The starting design is a 94-residue minibinder that lays its first helix across a helical face of a phage small terminase subunit from Pseudomonadota, with its second and fifth helices supporting the edges. All structures and effects on binding described here come from computation, not experiment.

Target, possibly a single domain of the protein: MVYVQAKEAARQGGALSRHANGYEMMLLKIEEDSRRLKRVQSQEKKAEVKREVLPHYSPWVAGVLQTGMGAQDDVIMHVMVWRIDAGDYNGAIDIAEYALKHGLVMPSRYARQTACAVAEEIADSALKAYDAKQPVNLSILTRLMSLIEDHDMPDEVRAKLHKVMGYGLRDNEQPELALNQLNRAFQLHERVGVKKDIERLERELKKAENG

Starting binder: QVVLSEEEQEADATFALGSLLFFLSEGDFKKAREYVESYKKNGDPNVAKVIEDALSLAEKGASEEELDKLVEKYKGYKALKKFEPFFKKIIANQ

Predicted complex (target, then binder):
Amino acid sequence: MVYVQAKEAARQGGALSRHANGYEMMLLKIEEDSRRLKRVQSQEKKAEVKREVLPHYSPWVAGVLQTGMGAQDDVIMHVMVWRIDAGDYNGAIDIAEYALKHGLVMPSRYARQTACAVAEEIADSALKAYDAKQPVNLSILTRLMSLIEDHDMPDEVRAKLHKVMGYGLRDNEQPELALNQLNRAFQLHERVGVKKDIERLERELKKAENG
Amino acid sequence: QVVLSEEEQEADATFALGSLLFFLSEGDFKKAREYVESYKKNGDPNVAKVIEDALSLAEKGASEEELDKLVEKYKGYKALKKFEPFFKKIIANQ
């Protein structure tokens, strides 16, 4: 046991050394792209910039997800957040699965733990898109909910996920399941802003029963 | 230089090709070459050949046919086949 663990640690450390130059050069490019983003005030334009630069990082991300041994990797963690901002939720969750499996932490500029950061960023992005009349992707939210199920985070964050899931279920003609989700959101955080939506849905369900 | 197992060579090729493709996607052939030369100093000689040949093809503006031949030459490296679409995009943009 100890010998095998020591051999694995030495092998992982050796791989990091062999690739350290390329990794550090990518981190410098992350810093450059971050500075470019800070100079852009429009959130819509920021998303366009992220969509422009993200494909360049994809081969590195693919390599890490396929063969990585769980070393902290701030390149993929930045890419994870930028993928969410760019609307690529599946690509972000691909990274989040690896990150949570191996215990990777958010880059130092982020205060939140990884599961909380992923959950909140996707919930906020999906709610914003929904307010802009974009549909809710239930399969993405189900995938995310399953991934973070056993992770601790503030009730307010989980409430936002239940809120957007509820809206998606309502729009998918599943009003009873939608009500369950919206009630759970309200239970977790009364101020999440679903009380009127719950009341409206309850009235619609009563009408369907009587009609 | 190190001598890696077959499994370790596959992992190394994956990371090395990922790094190489990042610089090529940036259009930065100077940094791509710097990375490959850096890998050669500390890396496995078999993996070094794979990434050197891949970079050399990109530097000369190779055809998709030449890329297909490279993938066949190194078919023991699953990573090269997996990353072939990224190389084809780079060739198409040259």
């Amino acid at each position: 046991m100890v010998y095998v663990q020591a051999k694995e640690a030495a092998r992982q450390g050796g791989a990091l050394s062999r690739h350290a130059n390329g990794y550090e050069m990518m981190l410098l490019k992350i810093e450059e792209d971050s500075r470019r983003l800070k100079r852009v005030q429009s959130q819509e334009k920021k998303a366009e910039v992220k969509r422009e630069v993200l494909p360049h990082y994809s081969p590195w991300v693919a390599g890490v997800l396929q063969t990585g041994m769980g070393a902290q990797d701030d390149v993929i963690m930045h890419v994870m957040v930028w993928r969410i901002d760019a609307g690529d939720y599946n690509g972000a969750i691909d990274i989040a699965e690896y990150a949570l499996k191996h215990g990777l932490v958010m880059p130092s500029r982020y205060a939140r733990q990884t599961a909380c950061a992923v959950a909140e960023e996707i919930a906020d992005s999906a709610l914003k898109a929904y307010d802009a009349k974009q549909p809710v992707n239930l399969s993405i939210l189900t995938r995310l909910m399953s991934l973070i199920e056993d992770h601790d985070m503030p009730d307010e964050v989980r409430a936002k996920l239940h809120k957007v899931m509820g809206y998606g279920l309502r729009d998918n003609e599943q009003p009873e399941l939608a009500l369950n989700q919206l009630n759970r959101a309200f239970q977790l955080h009364e101020r999440v802003g679903v009380k009127k939506d719950i009341e409206r849905l309850e009235r619609e369900l009563k009408k369907a029963e009587n009609g | 230089q190190v001598v890696l197992s077959e499994e370790e060579q596959e992992a190394d090729a994956t990371f090395a090709l990922g790094s190489l493709l990042f610089f090529l996607s940036e259009g930065d052939f100077k940094k791509a070459r710097e990375y490959v030369e850096s890998y050669k100093k500390n890396g496995d000689p078999n993996v070094a050949k794979v990434i050197e040949d891949a970079l050399s093809l990109a530097e000369k503006g190779a055809s998709e046919e030449e890329l297909d031949k490279l993938v066949e030459k190194y078919k023991g490296y699953k990573a090269l086949k997996k990353f072939e679409p990224f190389f084809k995009k780079i060739i198409a943009n040259q």

On helix 1, binder D12 forms a salt bridge with target R18, F15 lies against target H19, W60, V64 and T67, and F22 meets target M26, K29, H56 and Y57. Helix 2 runs past target R18 to M25, and helix 5 reaches target S58, P59 and Q66. Each mutant carries replacements in the binder and is compared with the incumbent, the best design so far.

Problem: Binder T14 rests on target G63 and T67, E26 forms a salt bridge with target K29 and a hydrogen bond with H56, and F86 covers target S58 and P59. What does T14I/E26Q/F86Y do?

Solution: Predicted affinity rises, and this mutant becomes the incumbent. I14 and Y86 keep their partners, while Q26 merely leans on target H56, whose side chain now hydrogen-bonds to binder S25. The salt bridge appears dispensable. Greasier packing at position 14 may help, but no single replacement can claim the gain.

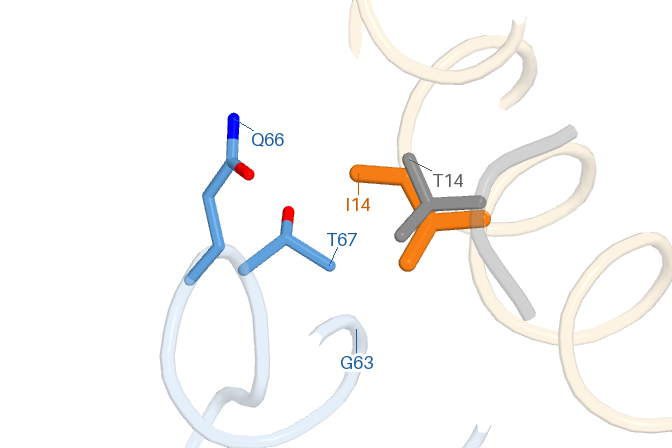
T14I beside target G63, Q66 and T67, with the old side chain gray, the new one orange and target residues blue. Each close-up shows one of several predicted models, with close polar atoms joined by dashes; the text counts only contacts that most of the models share.

Problem: Binder A16 grazes target H19, and Y39 rests against it. How does A16M/Y39F fare?

Solution: The pair is expected to hurt. M16 presses on target H19 while F39 nearly lets go. Binder Y35 loses its hydrogen bond to that histidine, and K31 leaves target M25. Two nonpolar replacements may unsettle the histidine's polar surroundings.

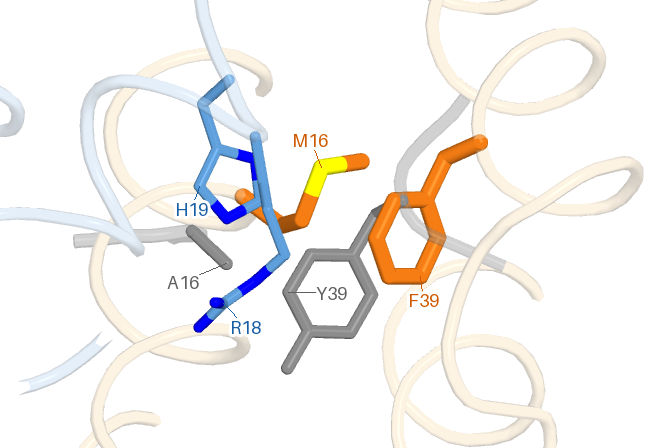
Y39F and A16M with target R18 and H19.

Problem: Binder N42 sits at the fringe of target R18. What follows from N42D?

Solution: Predicted affinity holds steady, so the incumbent stays. Aspartate could pair with arginine, but D42 remains at the fringe, apparently too peripheral to profit.

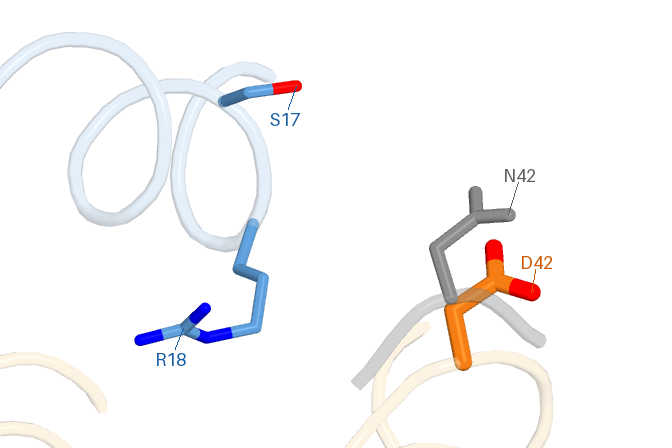
N42D near target S17 and R18.

Problem: Binder L21 and F83 both contact target P59, and S38 hydrogen-bonds to target N21. What about L21V/S38P/F83R?

Solution: By the model, this mutant is far less likely to bind, and it cannot be placed reliably. Valine shortens one nonpolar contact with the target proline, arginine brings charge to another, and a new proline may disrupt helix 2. Any of these could be responsible.

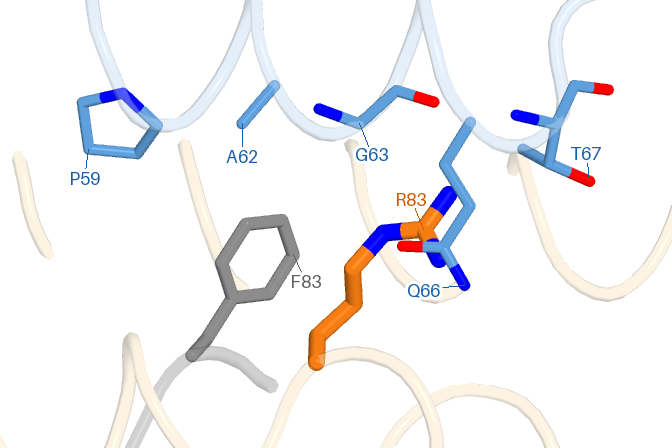
F83R, overlaid on the earlier pose, with target P59, A62, G63, Q66 and T67.

Problem: Binder D12 engages target R18 and H19, F22 meets target M26, K29, H56 and Y57, and K31 lies along target M25. How does D12E/F22I/K31L compare?

Solution: Predicted affinity falls steeply, leaving no trustworthy arrangement to inspect. Isoleucine may fill the ring's site poorly, and the longer glutamate may misalign the salt bridge, though the replacements cannot be judged separately.

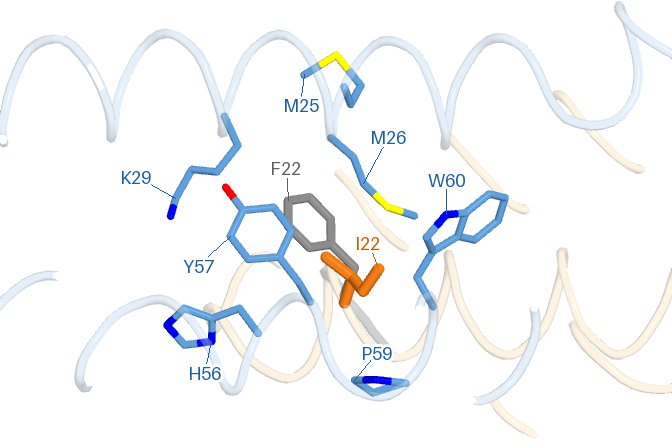
F22I, superimposed on the earlier pose, among target M25, M26, K29, H56, Y57, P59 and W60.

Problem: Binder F15 nestles among target H19, W60, V64 and T67, A16 skims target H19, and F23 touches target M25. What is the effect of F15S/A16P/F23Y?

Solution: It is expected to reduce affinity greatly, and the binder's position becomes uncertain. Serine removes a large nonpolar surface, and proline probably distorts the main binding helix. The result says little about Y23 itself.

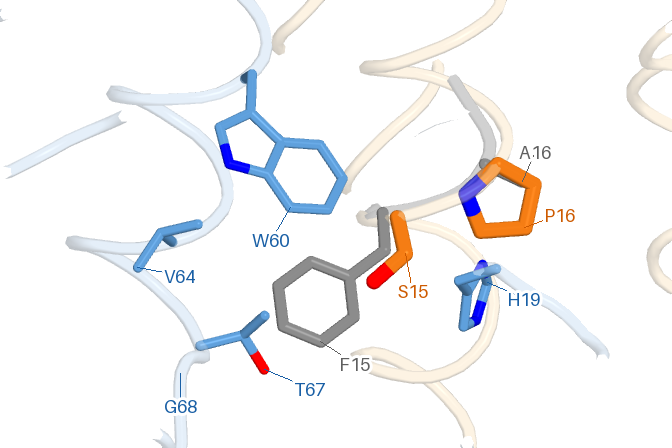
F15S and A16P, set onto the earlier pose, with target H19, W60, V64, T67 and G68.

Problem: Binder Q26 leans on target H56. Does Q26Y change anything?

Solution: The mutant is about as likely to bind, by the model, and is not kept. Y26 reaches target K29 as well as H56, while binder S25 shifts its hydrogen bond to the backbone of H56. This position seems to accept a ring without rewarding it.

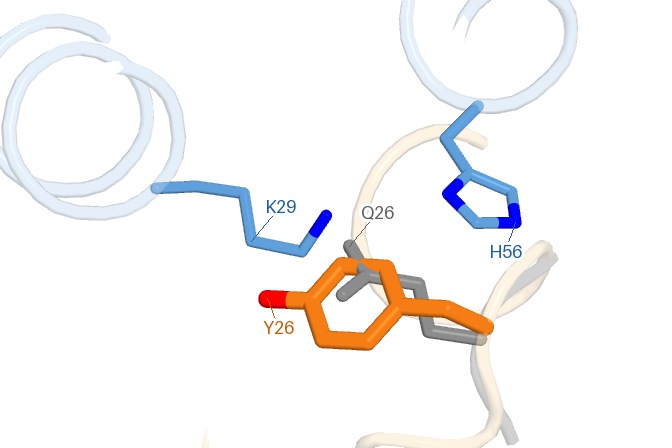
Q26Y alongside target K29 and H56.

Problem: Binder F15 occupies its site by target W60 and V64, F23 touches target M25, and K82 hydrogen-bonds to target Q66. Where does F15W/F23L/K82R lead?

Solution: Predicted affinity falls sharply. L23 still touches target M25 and R82 keeps the hydrogen bond, but W15 lies on target L16 and H19, away from W60, V64 and T67. The larger ring may not fit where phenylalanine does.

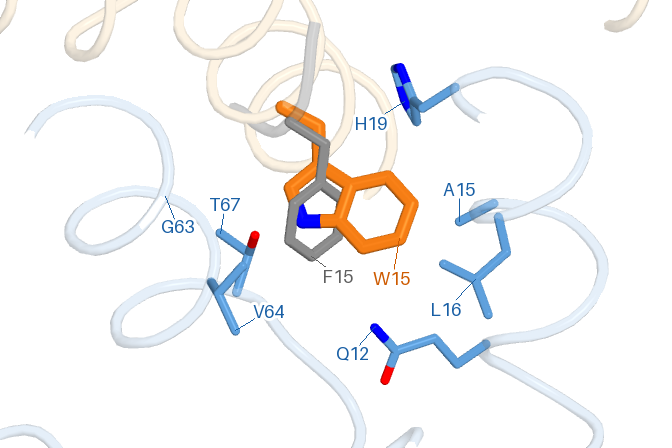
F15W with target Q12, A15, L16, H19, G63, V64 and T67.

Problem: Starting again from binder F15, against target H19, W60, V64 and T67, what does F15W do alone?

Solution: It is expected to hurt, though less than the triple mutant. W15 keeps target H19 and W60 and hydrogen-bonds to T67, but loses V64. A new polar bond apparently cannot make up for a poorer nonpolar fit.

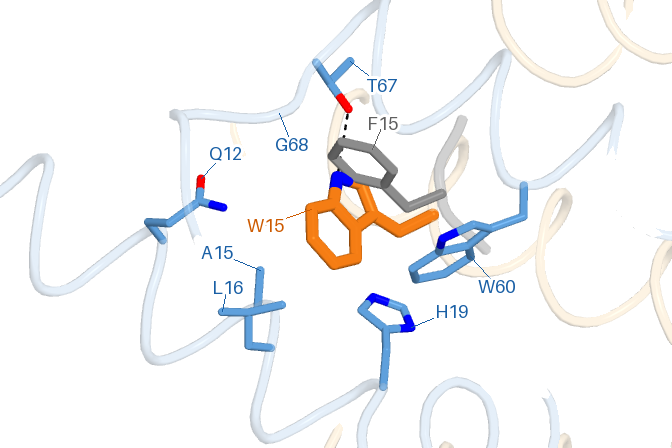
F15W amid target Q12, A15, L16, H19, W60, T67 and G68.

Problem: Binder S25 touches and hydrogen-bonds to target H56. What happens with S25I?

Solution: This replacement is expected to enhance affinity, giving a new incumbent. I25 gives up the hydrogen bond but spans target H56 and P59. Covering both rings with a nonpolar side chain is probably worth more than a bond that water could also supply.

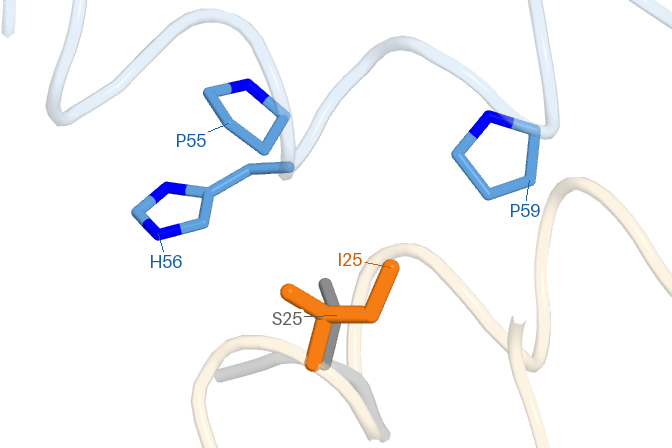
S25I next to target P55, H56 and P59.

Problem: Binder F22 sits among target M26, K29, H56 and Y57. How does F22M perform?

Solution: The mutant is much less likely to bind, by the model. M22 keeps the same partners, binder Q26 gains target K29, and K82 loses target A62, so the contacts hardly explain the drop. The site plausibly needs a flat, rigid ring, which both methionine and the earlier isoleucine lack.

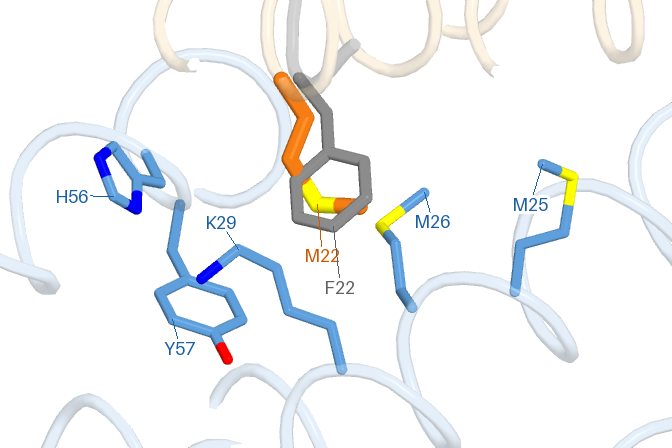
F22M with target M25, M26, K29, H56 and Y57.

Problem: Binder G18 just brushes target P59 and W60, Q26 rests on target H56, and N42 skirts target R18. What comes of G18M/Q26D/N42V?

Solution: The combination is expected to hurt badly, and no dependable binding mode emerges. Glycine may let helix 1 approach the target closely, leaving no room for methionine, although the other replacements could contribute.

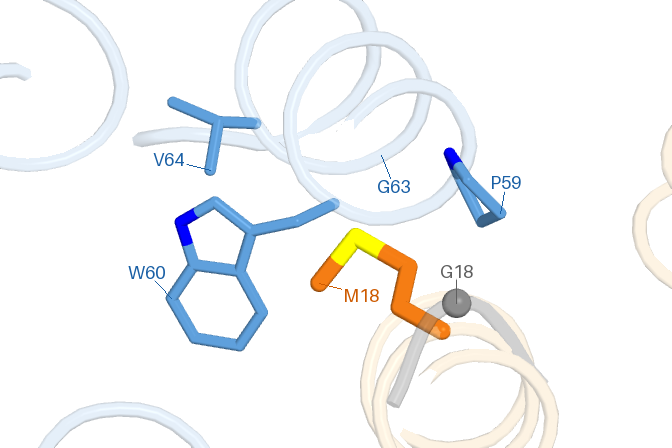
G18M facing target P59, W60, G63 and V64.

Problem: Binder S19 makes only glancing contact with target G22, M26 and W60, and F83 rests on target P59. What does S19I/F83Y bring?

Solution: Predicted affinity rises, and the mutant takes over as incumbent. I19 settles against target H19, G22 and W60. Y83 stays on target P59 and hydrogen-bonds to the backbone of P59 and G63. Filling a gap and adding a well-placed hydroxyl may both help, despite lost contacts from binder A11 to target T67 and from I14 to target Q66.

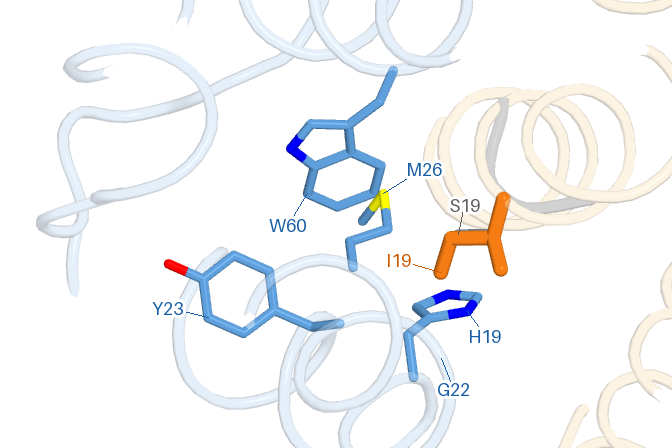
S19I with target H19, G22, Y23, M26 and W60.

Problem: Binder K31 lies along target M25, while K82 touches target A62 and hydrogen-bonds to Q66. How does K31S/K82R turn out?

Solution: Predicted affinity is essentially unchanged, and the incumbent stands. S31 nearly loses target M25, R82 keeps Q66 but not A62, and binder Q26 gains a hydrogen bond to target K29. These edge positions seem tolerant, unless the effects cancel.

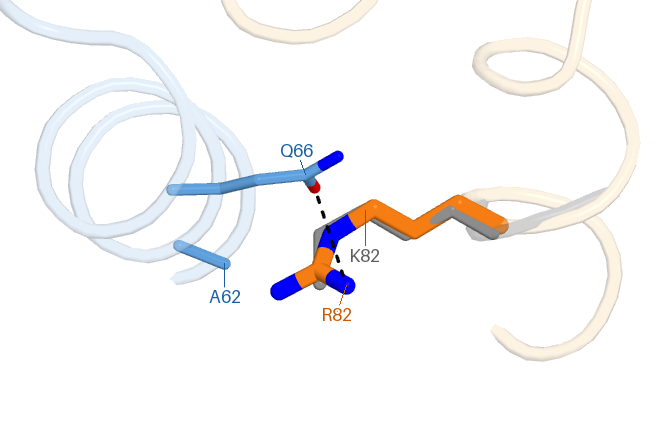
K82R near target A62 and Q66.

Problem: Binder A16 only grazes target H19. What is the result of A16W?

Solution: It is expected to reduce affinity. W16 covers target R18 and H19 and hydrogen-bonds to the R18 backbone. However, binder D12 and Y35 lose their hydrogen bonds to target H19, as does K82 to target Q66. Like methionine, this large, mostly nonpolar side chain probably crowds the histidine's partners.

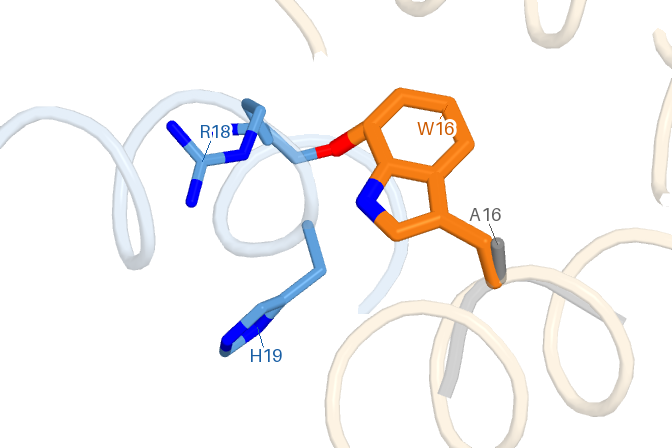
A16W beside target R18 and H19.

Problem: Binder G43, in a loop, lies just within reach of target R18. Does G43Q matter?

Solution: It is expected neither to help nor to hurt, and is set aside. Q43 touches target R18 and hydrogen-bonds to its backbone, but an exposed bond from a loop may be worth little.

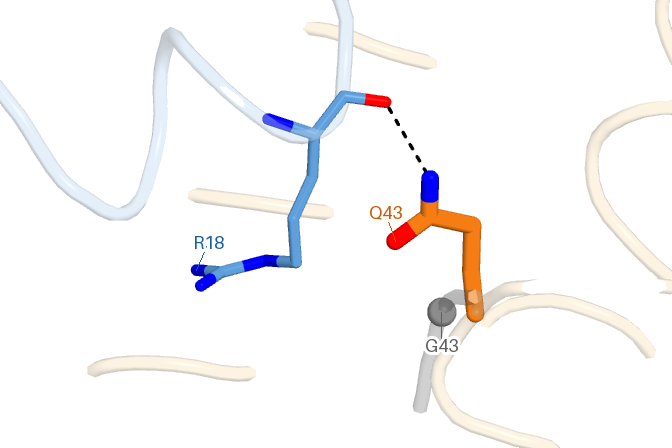
G43Q with target R18.

Problem: Binder A16 and G43 make light contact with target H19 and R18, respectively. What about A16E/G43N?

Solution: Predicted affinity stays level, and the incumbent remains. E16 hydrogen-bonds to target H19, while binder Y35 loses that bond and I19 its contact there. N43 stays peripheral. Unlike methionine or tryptophan, glutamate gives the histidine a substitute polar partner, which may explain the even trade.

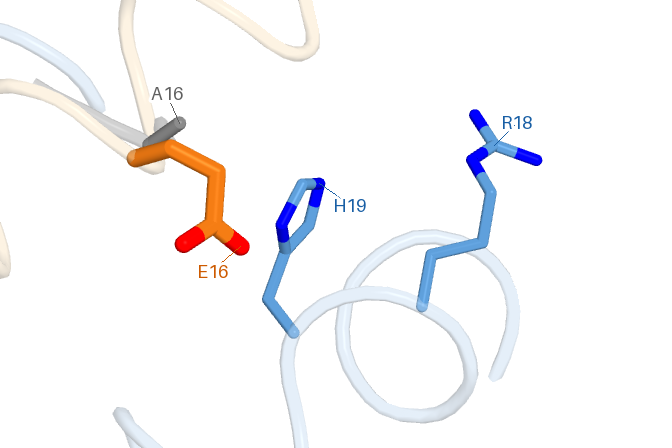
A16E near target R18 and H19.

Problem: Binder S38 now scarcely reaches target N21. How does S38Y compare?

Solution: The model finds it no more or less likely to bind, so it is not adopted. Y38 touches target H19 and N21 and hydrogen-bonds to the S17 backbone, while binder E34 gains target N21 and M25. The added contacts bring no evident benefit, perhaps because this rim is exposed to solvent.

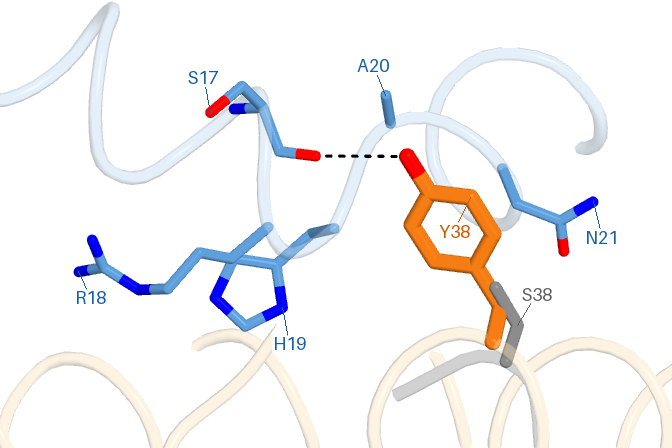
S38Y with target S17, R18, H19, A20 and N21.

The best design overall carries T14I/S19I/S25I/E26Q/F83Y/F86Y. Its interface is modelled with confidence, and its predicted affinity is far above that of the starting design.

Final binder: QVVLSEEEQEADAIFALGILLFFLIQGDFKKAREYVESYKKNGDPNVAKVIEDALSLAEKGASEEELDKLVEKYKGYKALKKYEPYFKKIIANQ

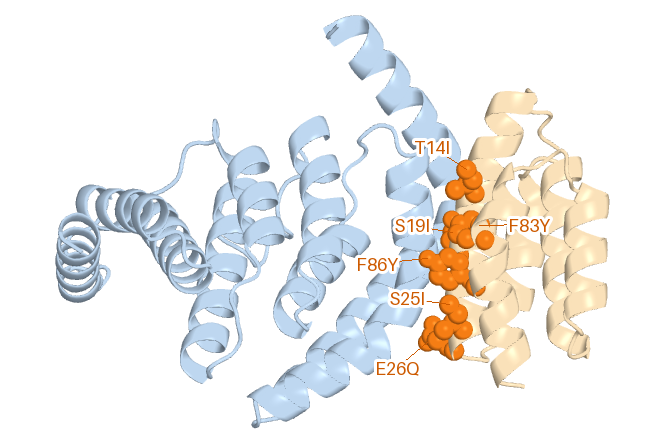
The final complex, with the target pale blue, the binder pale orange and side chains that differ from the start as orange spheres.

Against this target, the predictions favor a helix anchored by two phenylalanines: binder F15 by target W60 and V64, and F22 among target M26, K29, H56 and Y57. They favor branched nonpolar side chains nearby, most clearly binder I25 across target H56 and P59. I14, I19, Y83 and Y86 also belong to the preferred design, though each arrives with other replacements. Target R18 and H19 appear to suit polar partners such as binder D12 and Y35, while extra contacts from binder positions 26, 38 and 43 earn little.

The predictions argue against swapping either anchoring ring or putting large nonpolar side chains at binder position 16. Less certainly, since the evidence comes from combined replacements, they discourage prolines in the contact helices, bulk at binder position 18 and charge against target P59.